A binder for this site on a bacterial ParB/Sulfiredoxin domain-containing protein must suit a chemically mixed surface. Two short helical stretches and neighboring loops present hydrophobic side chains among charged groups and exposed backbone, and any polar group that the binder buries needs a partner to make up for the water it loses. All structures and outcomes here come from computational prediction, so real binding may differ.

Target sequence: MLMSNPELPRLYTPGVVVRRSRLGVVNPETPISVYKDAAGNHALADGNHRSYKAWVLGIAGPERVVIGTIQKDVSQDPDFRPISDLRVIED

Starting binder sequence: QVTREEVREALRALESGRYRKYFLSPDGPASRAGREAYVEVTNAAILYAAEGRLVPVPETSQRRFLRLVEQKDPEVAETFRRLFAQ

Structure prediction before any mutation:
């Protein structure tokens, strides 16, 4: 495992992509917003670029601010994907 | 040949709070053209680190980036010089 962020497998997104033009400027240490699910996973509300950049760089990643809950297990929901599955689009 | 991990290390150094302010703050010493070059270079380098993909960077952006970074961290500048030569 090349990534050192221990929370990455537990961070999920509803299929948001990342824009290449944003990656250089985003601060991967700026806090992100998440929902906490029934199994203890985090679902991104905001911070896909910051989280992806932290994953690529192999750093601990930003603090996660829990802003609510989701009454399901997002790791089993096909509408959610691990942060490592984000795709970079050209813009 | 520069490795993806070498580029990750260089990018981590640039993301330090002091260097980030130097390169990206509108109140910092970098000009608008310098900030644009920094963003363009780091956009491309992150893709190399993530996927091994070489995205072309205009030579003017390479020179502006290297001029800024070399003064602060010659080792990081050398890593990017090797990336650009690839």
């Amino acid at each position: 495992m090349l990534m050192s962020n221990p929370e990455l497998p537990r961070l999920y997104t509803p299929g948001v992509v990342v824009r290449r033009s944003r990656l250089g400027v985003v601060n991967p240490e700026t806090p992100i917003s998440v929902y906490k699910d029934a199994a203890g996973n985090h679902a991104l509300a905001d911070g896909n670029h910051r989280s992806y950049k932290a994953w690529v760089l192999g750093i601990a990643g930003p603090e996660r601010v829990v802003i609510g809950t989701i009454q399901k297990d997002v790791s089993q929901d096909p509408d959610f994907r691990p942060i490592s599955d984000l795709r970079v689009i050209e813009d | 040949q520069v490795t993806r991990e070498e580029v990750r290390e260089a990018l981590r150094a640039l993301e330090s709070g002091r260097y980030r302010k130097y390169f990206l703050s509108p109140d910092g010493p970098a000009s608008r053209a310098g900030r644009e070059a920094y963003v363009e270079v780091t956009n491309a380098a992150i893709l190399y680190a993530a996927e091994g993909r070489l995205v072309p960077v205009p030579e003017t952006s390479q020179r502006r980036f290297l001029r800024l970074v070399e003064q602060k961290d010659p080792e990081v500048a050398e890593t990017f010089r090797r990336l650009f030569a690839q």

Each candidate carries one or more replacements in the binder and is compared with the best design so far, initially the starting sequence.

## Candidate 1

Replacing R with M at position 12, R with K at position 20 and A with G at position 50 is predicted to diminish binding sharply. In the starting design, binder R12 (helix 1) hydrogen-bonds to the backbone of target L57, binder R20 (helix 2) hydrogen-bonds to the backbone of target V25 and V26, and binder A50 (helix 3) rests against target V56. The candidate cannot be placed reliably on the target, and the loss cannot be assigned to any one replacement.

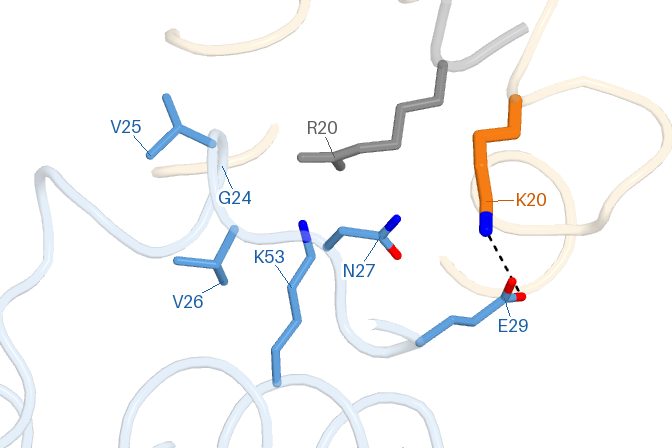
R to K at position 20 near target V25, V26 and N27, with the old side chain gray, the new one orange and target residues blue. Each close-up shows one of several predicted models, with close polar atoms joined by dashes; the text follows the consensus of the predictions, so the two can differ.

## Candidate 2

A to F at position 50 is computed to be highly unfavorable. The small alanine fits against target V56, whereas phenylalanine yields no dependable binding arrangement. The likely cause is too little room for an aromatic ring.

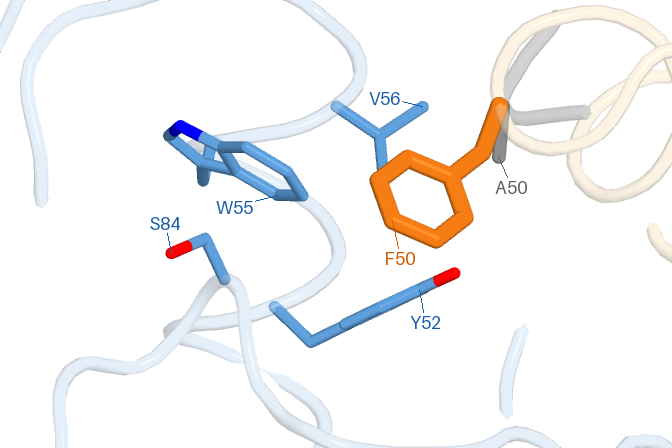
A to F at position 50, with target Y52, W55 and V56.

## Candidate 3

With R to N at position 20, predicted affinity decreases steeply. The arginine reaches the backbone of target V25 and V26 and lies against N27, despite the like charge of target K53 nearby. No trustworthy complex emerges with asparagine, which is polar but probably too short to make the same bonds.

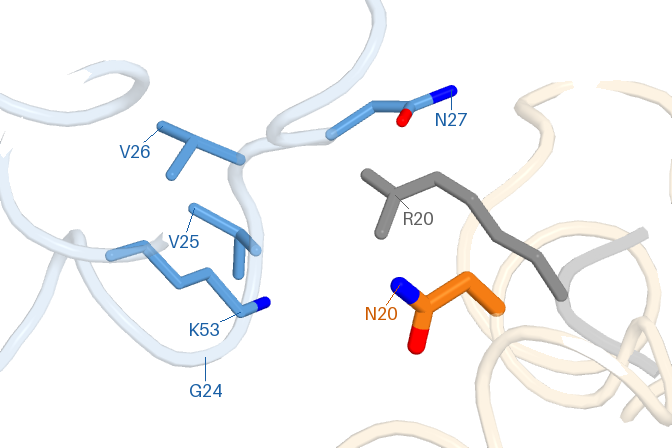
R to N at position 20, with target V25, V26, N27 and K53.

## Candidate 4

R to F at position 12 is predicted to be harmful. Phenylalanine keeps the arginine's contact with target I59 but cannot hydrogen-bond to the L57 backbone. Binder R8, also in helix 1, shifts its backbone bond from target V56 to L57, and binder V39 settles against target V25. These adjustments apparently fail to make up for the lost arginine.

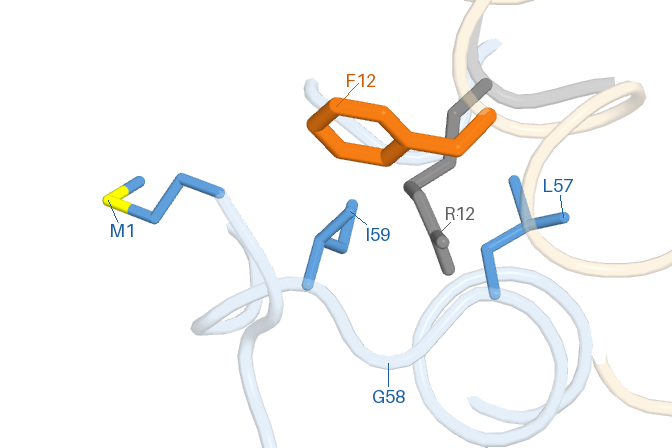
R to F at position 12, with target L57, G58 and I59.

## Candidate 5

I to R at position 46 is predicted to be strongly deleterious. The isoleucine, in helix 3, nestles against target L23 and K53. With arginine the binder's placement becomes uncertain, plausibly because a long, positive side chain enters a snug hydrophobic space beside a lysine.

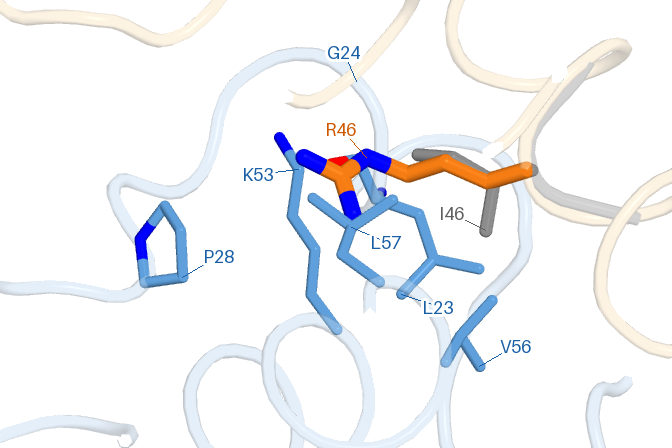
I to R at position 46, laid onto the earlier design's pose, with target L23, K53 and V56.

## Candidate 6

L to I at position 24 is predicted to be neutral. Both isomers only graze target G24 and V25 from helix 2, which may explain the indifference. Binder V39 gains contact with target V25 to no evident benefit, and the replacement is not kept.

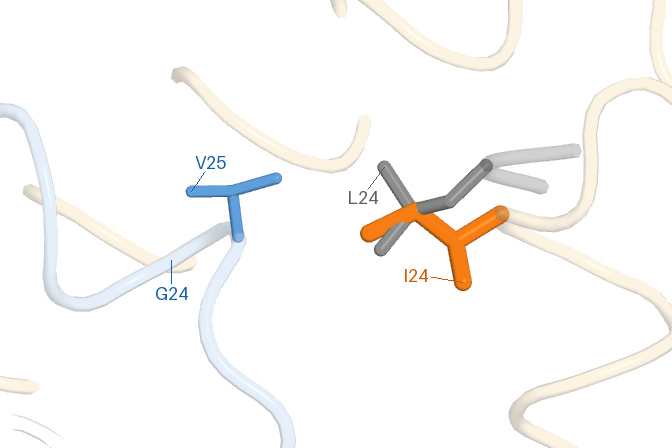
L to I at position 24, with target G24 and V25.

## Candidate 7

Together, L to Y at position 24, N to L at position 43 and I to Y at position 46 are computed to be very unfavorable. Binder N43, in helix 3, normally touches target R20 and S21 and hydrogen-bonds to the G24 backbone, a bond that a leucine side chain cannot form. The tyrosines also add bulk. Either factor could explain why no credible complex is obtained.

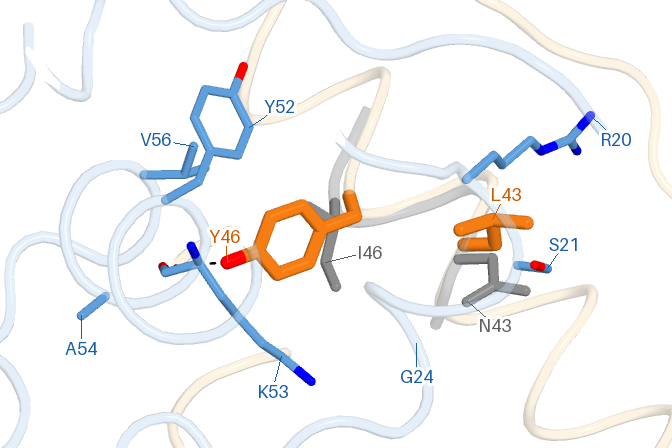
I to Y at position 46 and N to L at position 43, with target R20, S21, G24 and K53.

## Candidate 8

Predicted affinity falls far with R to E at position 12, Y to W at position 38 and N to L at position 43. Binder Y38, in helix 3, has no consistent contact with the target, but the other replacements remove the side chains that bond to the backbone of target L57 and G24. Those losses are the likelier causes, although the modelled complex is too uncertain to confirm this.

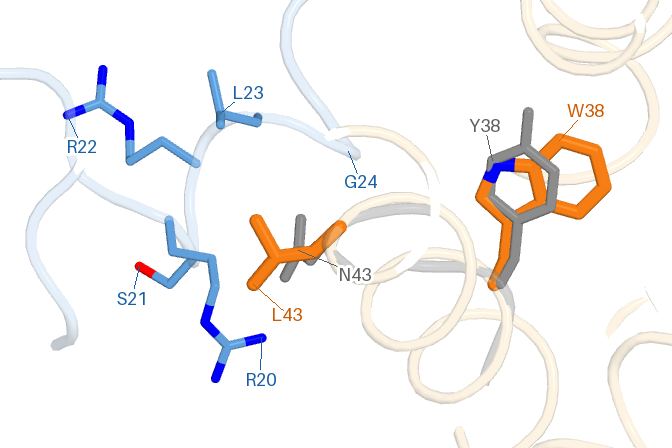
N to L at position 43 and Y to W at position 38, laid onto the earlier design's pose, with target R20, S21 and G24.

## Candidate 9

The combination of R to K at position 8, R to A at position 20 and E to F at position 51 is predicted to be severely harmful. Originally, binder R8 hydrogen-bonds to the backbone of target V56, while binder E51, in helix 3, merely brushes target V88. The candidate has no well-defined bound position. Losing the backbone bonds of binder R20 might suffice, but the replacements are not separated.

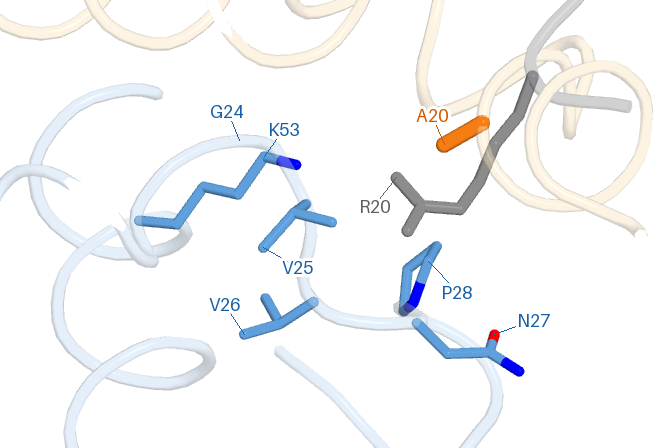
R to A at position 20, with target V25, V26 and N27.

## Candidate 10

R to L at position 20 is predicted to diminish binding greatly. Leucine removes the positive charge near target K53, but also the hydrogen-bond donors for target V25 and V26, and the binder no longer docks convincingly. As with asparagine, the result suggests that the arginine's bonds outweigh any repulsion.

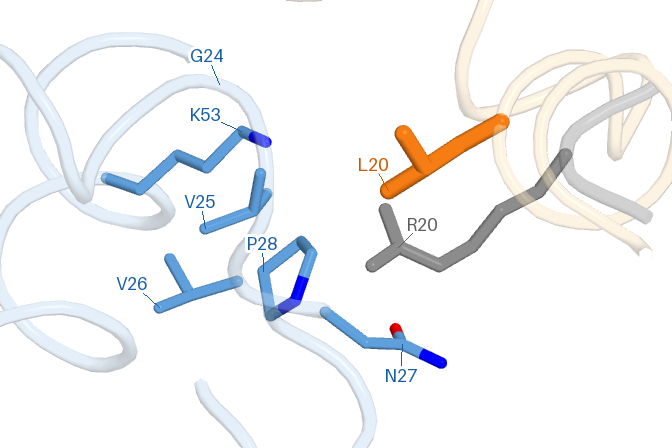
R to L at position 20, with target V25, V26, N27 and K53.

## Candidate 11

Y to F at position 38, N to R at position 43 and A to L at position 50 are jointly predicted to be highly deleterious. Larger side chains now occupy the helix 3 positions that faced target G24 and V56. Crowding is a reasonable inference, though no reliable structure is available to locate it.

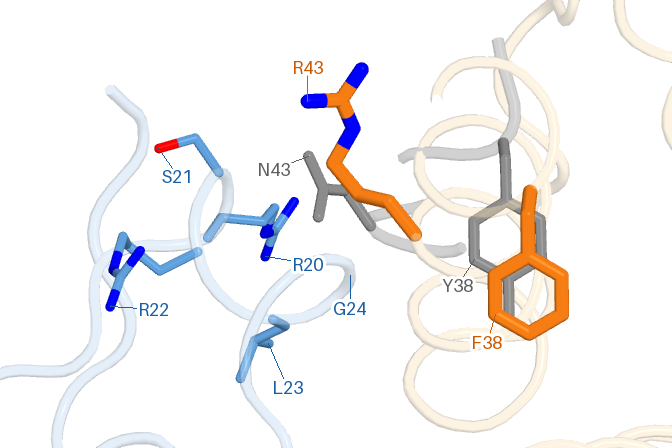
N to R at position 43 and Y to F at position 38, with target R20, S21 and G24.

## Candidate 12

V to E at position 39 is predicted to boost binding greatly. The valine, in helix 3, only skims target S21, G24 and V25, whereas glutamate lies firmly against V25. Elsewhere, binder L24 closes on target V25, binder N43 adds a hydrogen bond to the target S21 backbone, and binder A50 meets target Y52. The glutamate forms no salt bridge, so the gain may reflect closer seating of the interface as a whole. This candidate becomes the best design so far.

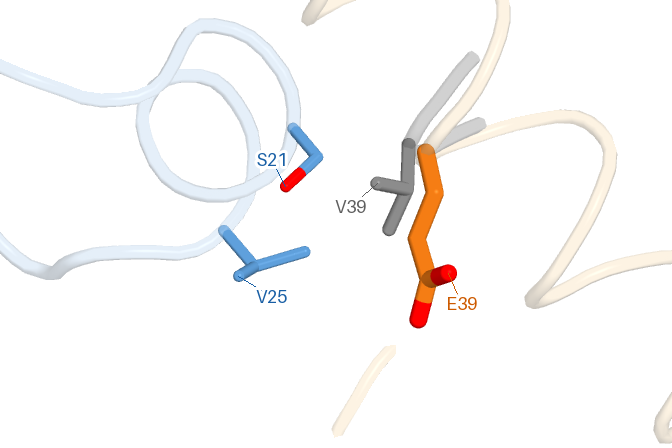
V to E at position 39, with target S21 and V25.

## Candidate 13

Predicted affinity increases with E to V at position 39, N to S at position 43 and R to N at position 53. The restored valine now sits against both G24 and V25 of the target. Serine keeps the hydrogen bond to the target G24 backbone and bonds to the backbone of target R20 in place of S21. Binder I46 gains contact with target V56, while binder A50 loses target Y52. In the binder's loop, N53 gives up the arginine's salt bridge to target E90 and makes no lasting contact.

The smaller serine may let helix 3 approach more closely, but no candidate isolates its effect. All three replacements are carried forward in the best design so far.

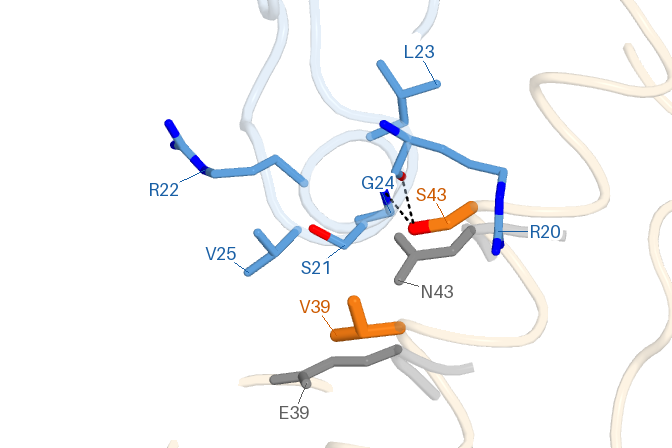
N to S at position 43 and E to V at position 39, with target R20, G24 and V25.

## Candidate 14

R to N at position 8, R to M at position 20 and I to V at position 46 are computed to be extremely unfavorable as a set. They remove the arginines that bond to the backbone of target V56, V25 and V26, and shorten the side chain that touches target L23, K53 and V56. The binding arrangement becomes unreliable, and the share of each replacement is unknown.

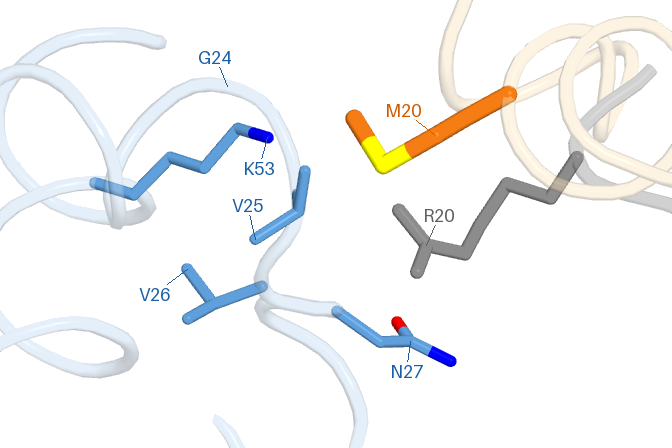
R to M at position 20, with target V25, V26 and N27.

## Candidate 15

A large drop in predicted affinity follows E to A at position 15, R to N at position 20 and A to I at position 44. In helix 1, alanine loses the glutamate's salt bridge to target K53 and only lightly meets target P28 and L57. Binder N20 just reaches target N27, without the backbone bonds to V25 and V26, supporting the idea that asparagine is too short. Position 44, in helix 3, stays marginal to target R20, and binder V55 loses its contact with that residue. The missing polar interactions probably account for much of the drop.

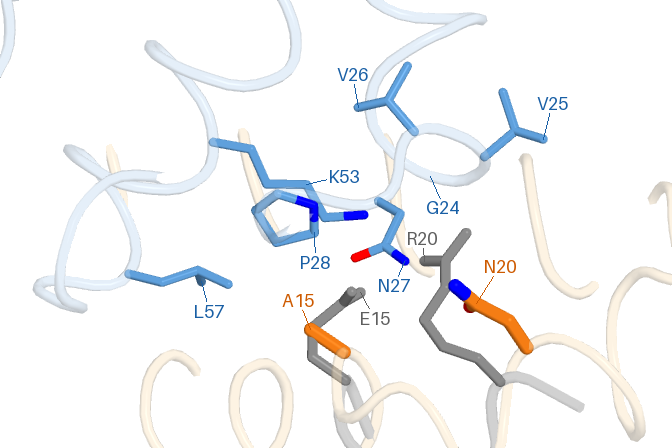
E to A at position 15 and R to N at position 20, with target V25, V26, P28 and K53.

## Candidate 16

L to F at position 11 is predicted to be very harmful. Both side chains contact target L57 from helix 1, and binder E15 loses its contact with target P28. The ring may displace the helix, but the contacts do not explain so large an effect.

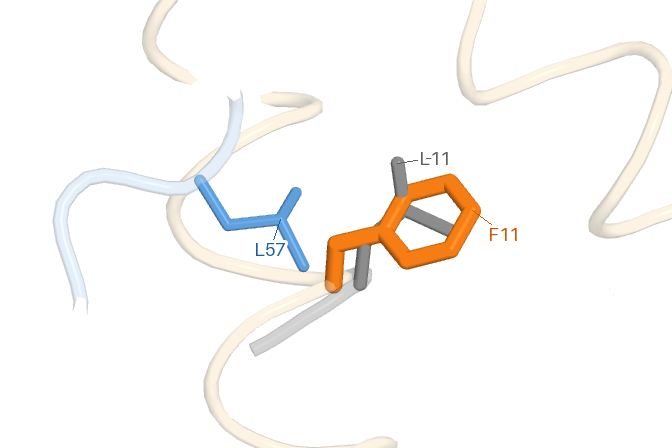
L to F at position 11, with target L57.

## The final design

Candidate 13 is the best overall, with a confidently modelled interface and predicted binding far better than at the start. Because position 39 returns to valine, it differs from the starting design only by N to S at position 43 and R to N at position 53.

Final sequence: QVTREEVREALRALESGRYRKYFLSPDGPASRAGREAYVEVTSAAILYAAEGNLVPVPETSQRRFLRLVEQKDPEVAETFRRLFAQ

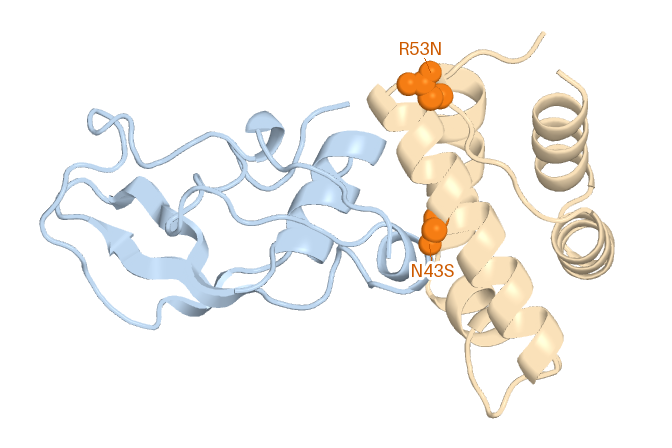
The whole final complex, with the target pale blue, the binder pale orange and side chains that differ from the start as orange spheres.

## What the target wants from a binder

The predictions favor hydrogen bonds to the target's exposed backbone. Arginine at binder position 20 serves target V25 and V26, and every candidate lacking it fares far worse. Arginine is also preferred at position 12, for target L57. The final design retains binder R8 for the target V56 backbone and binder E15 for target K53, though neither is tested alone. A small polar residue suits position 43, with serine in the best combination, while the salt bridge to target E90 appears dispensable.

Between these polar contacts, the predictions favor modest aliphatic side chains: binder L11 against target L57, I46 against target L23, K53 and V56, and A50 against target V56. Binder L47, never varied, covers target R20 and V88. Position 39 accepts glutamate or valine against target V25, depending on the accompanying residues. The replacements to avoid are phenylalanine at positions 11, 12 and 50, arginine at position 46, and any that sacrifice the backbone bonds from position 20.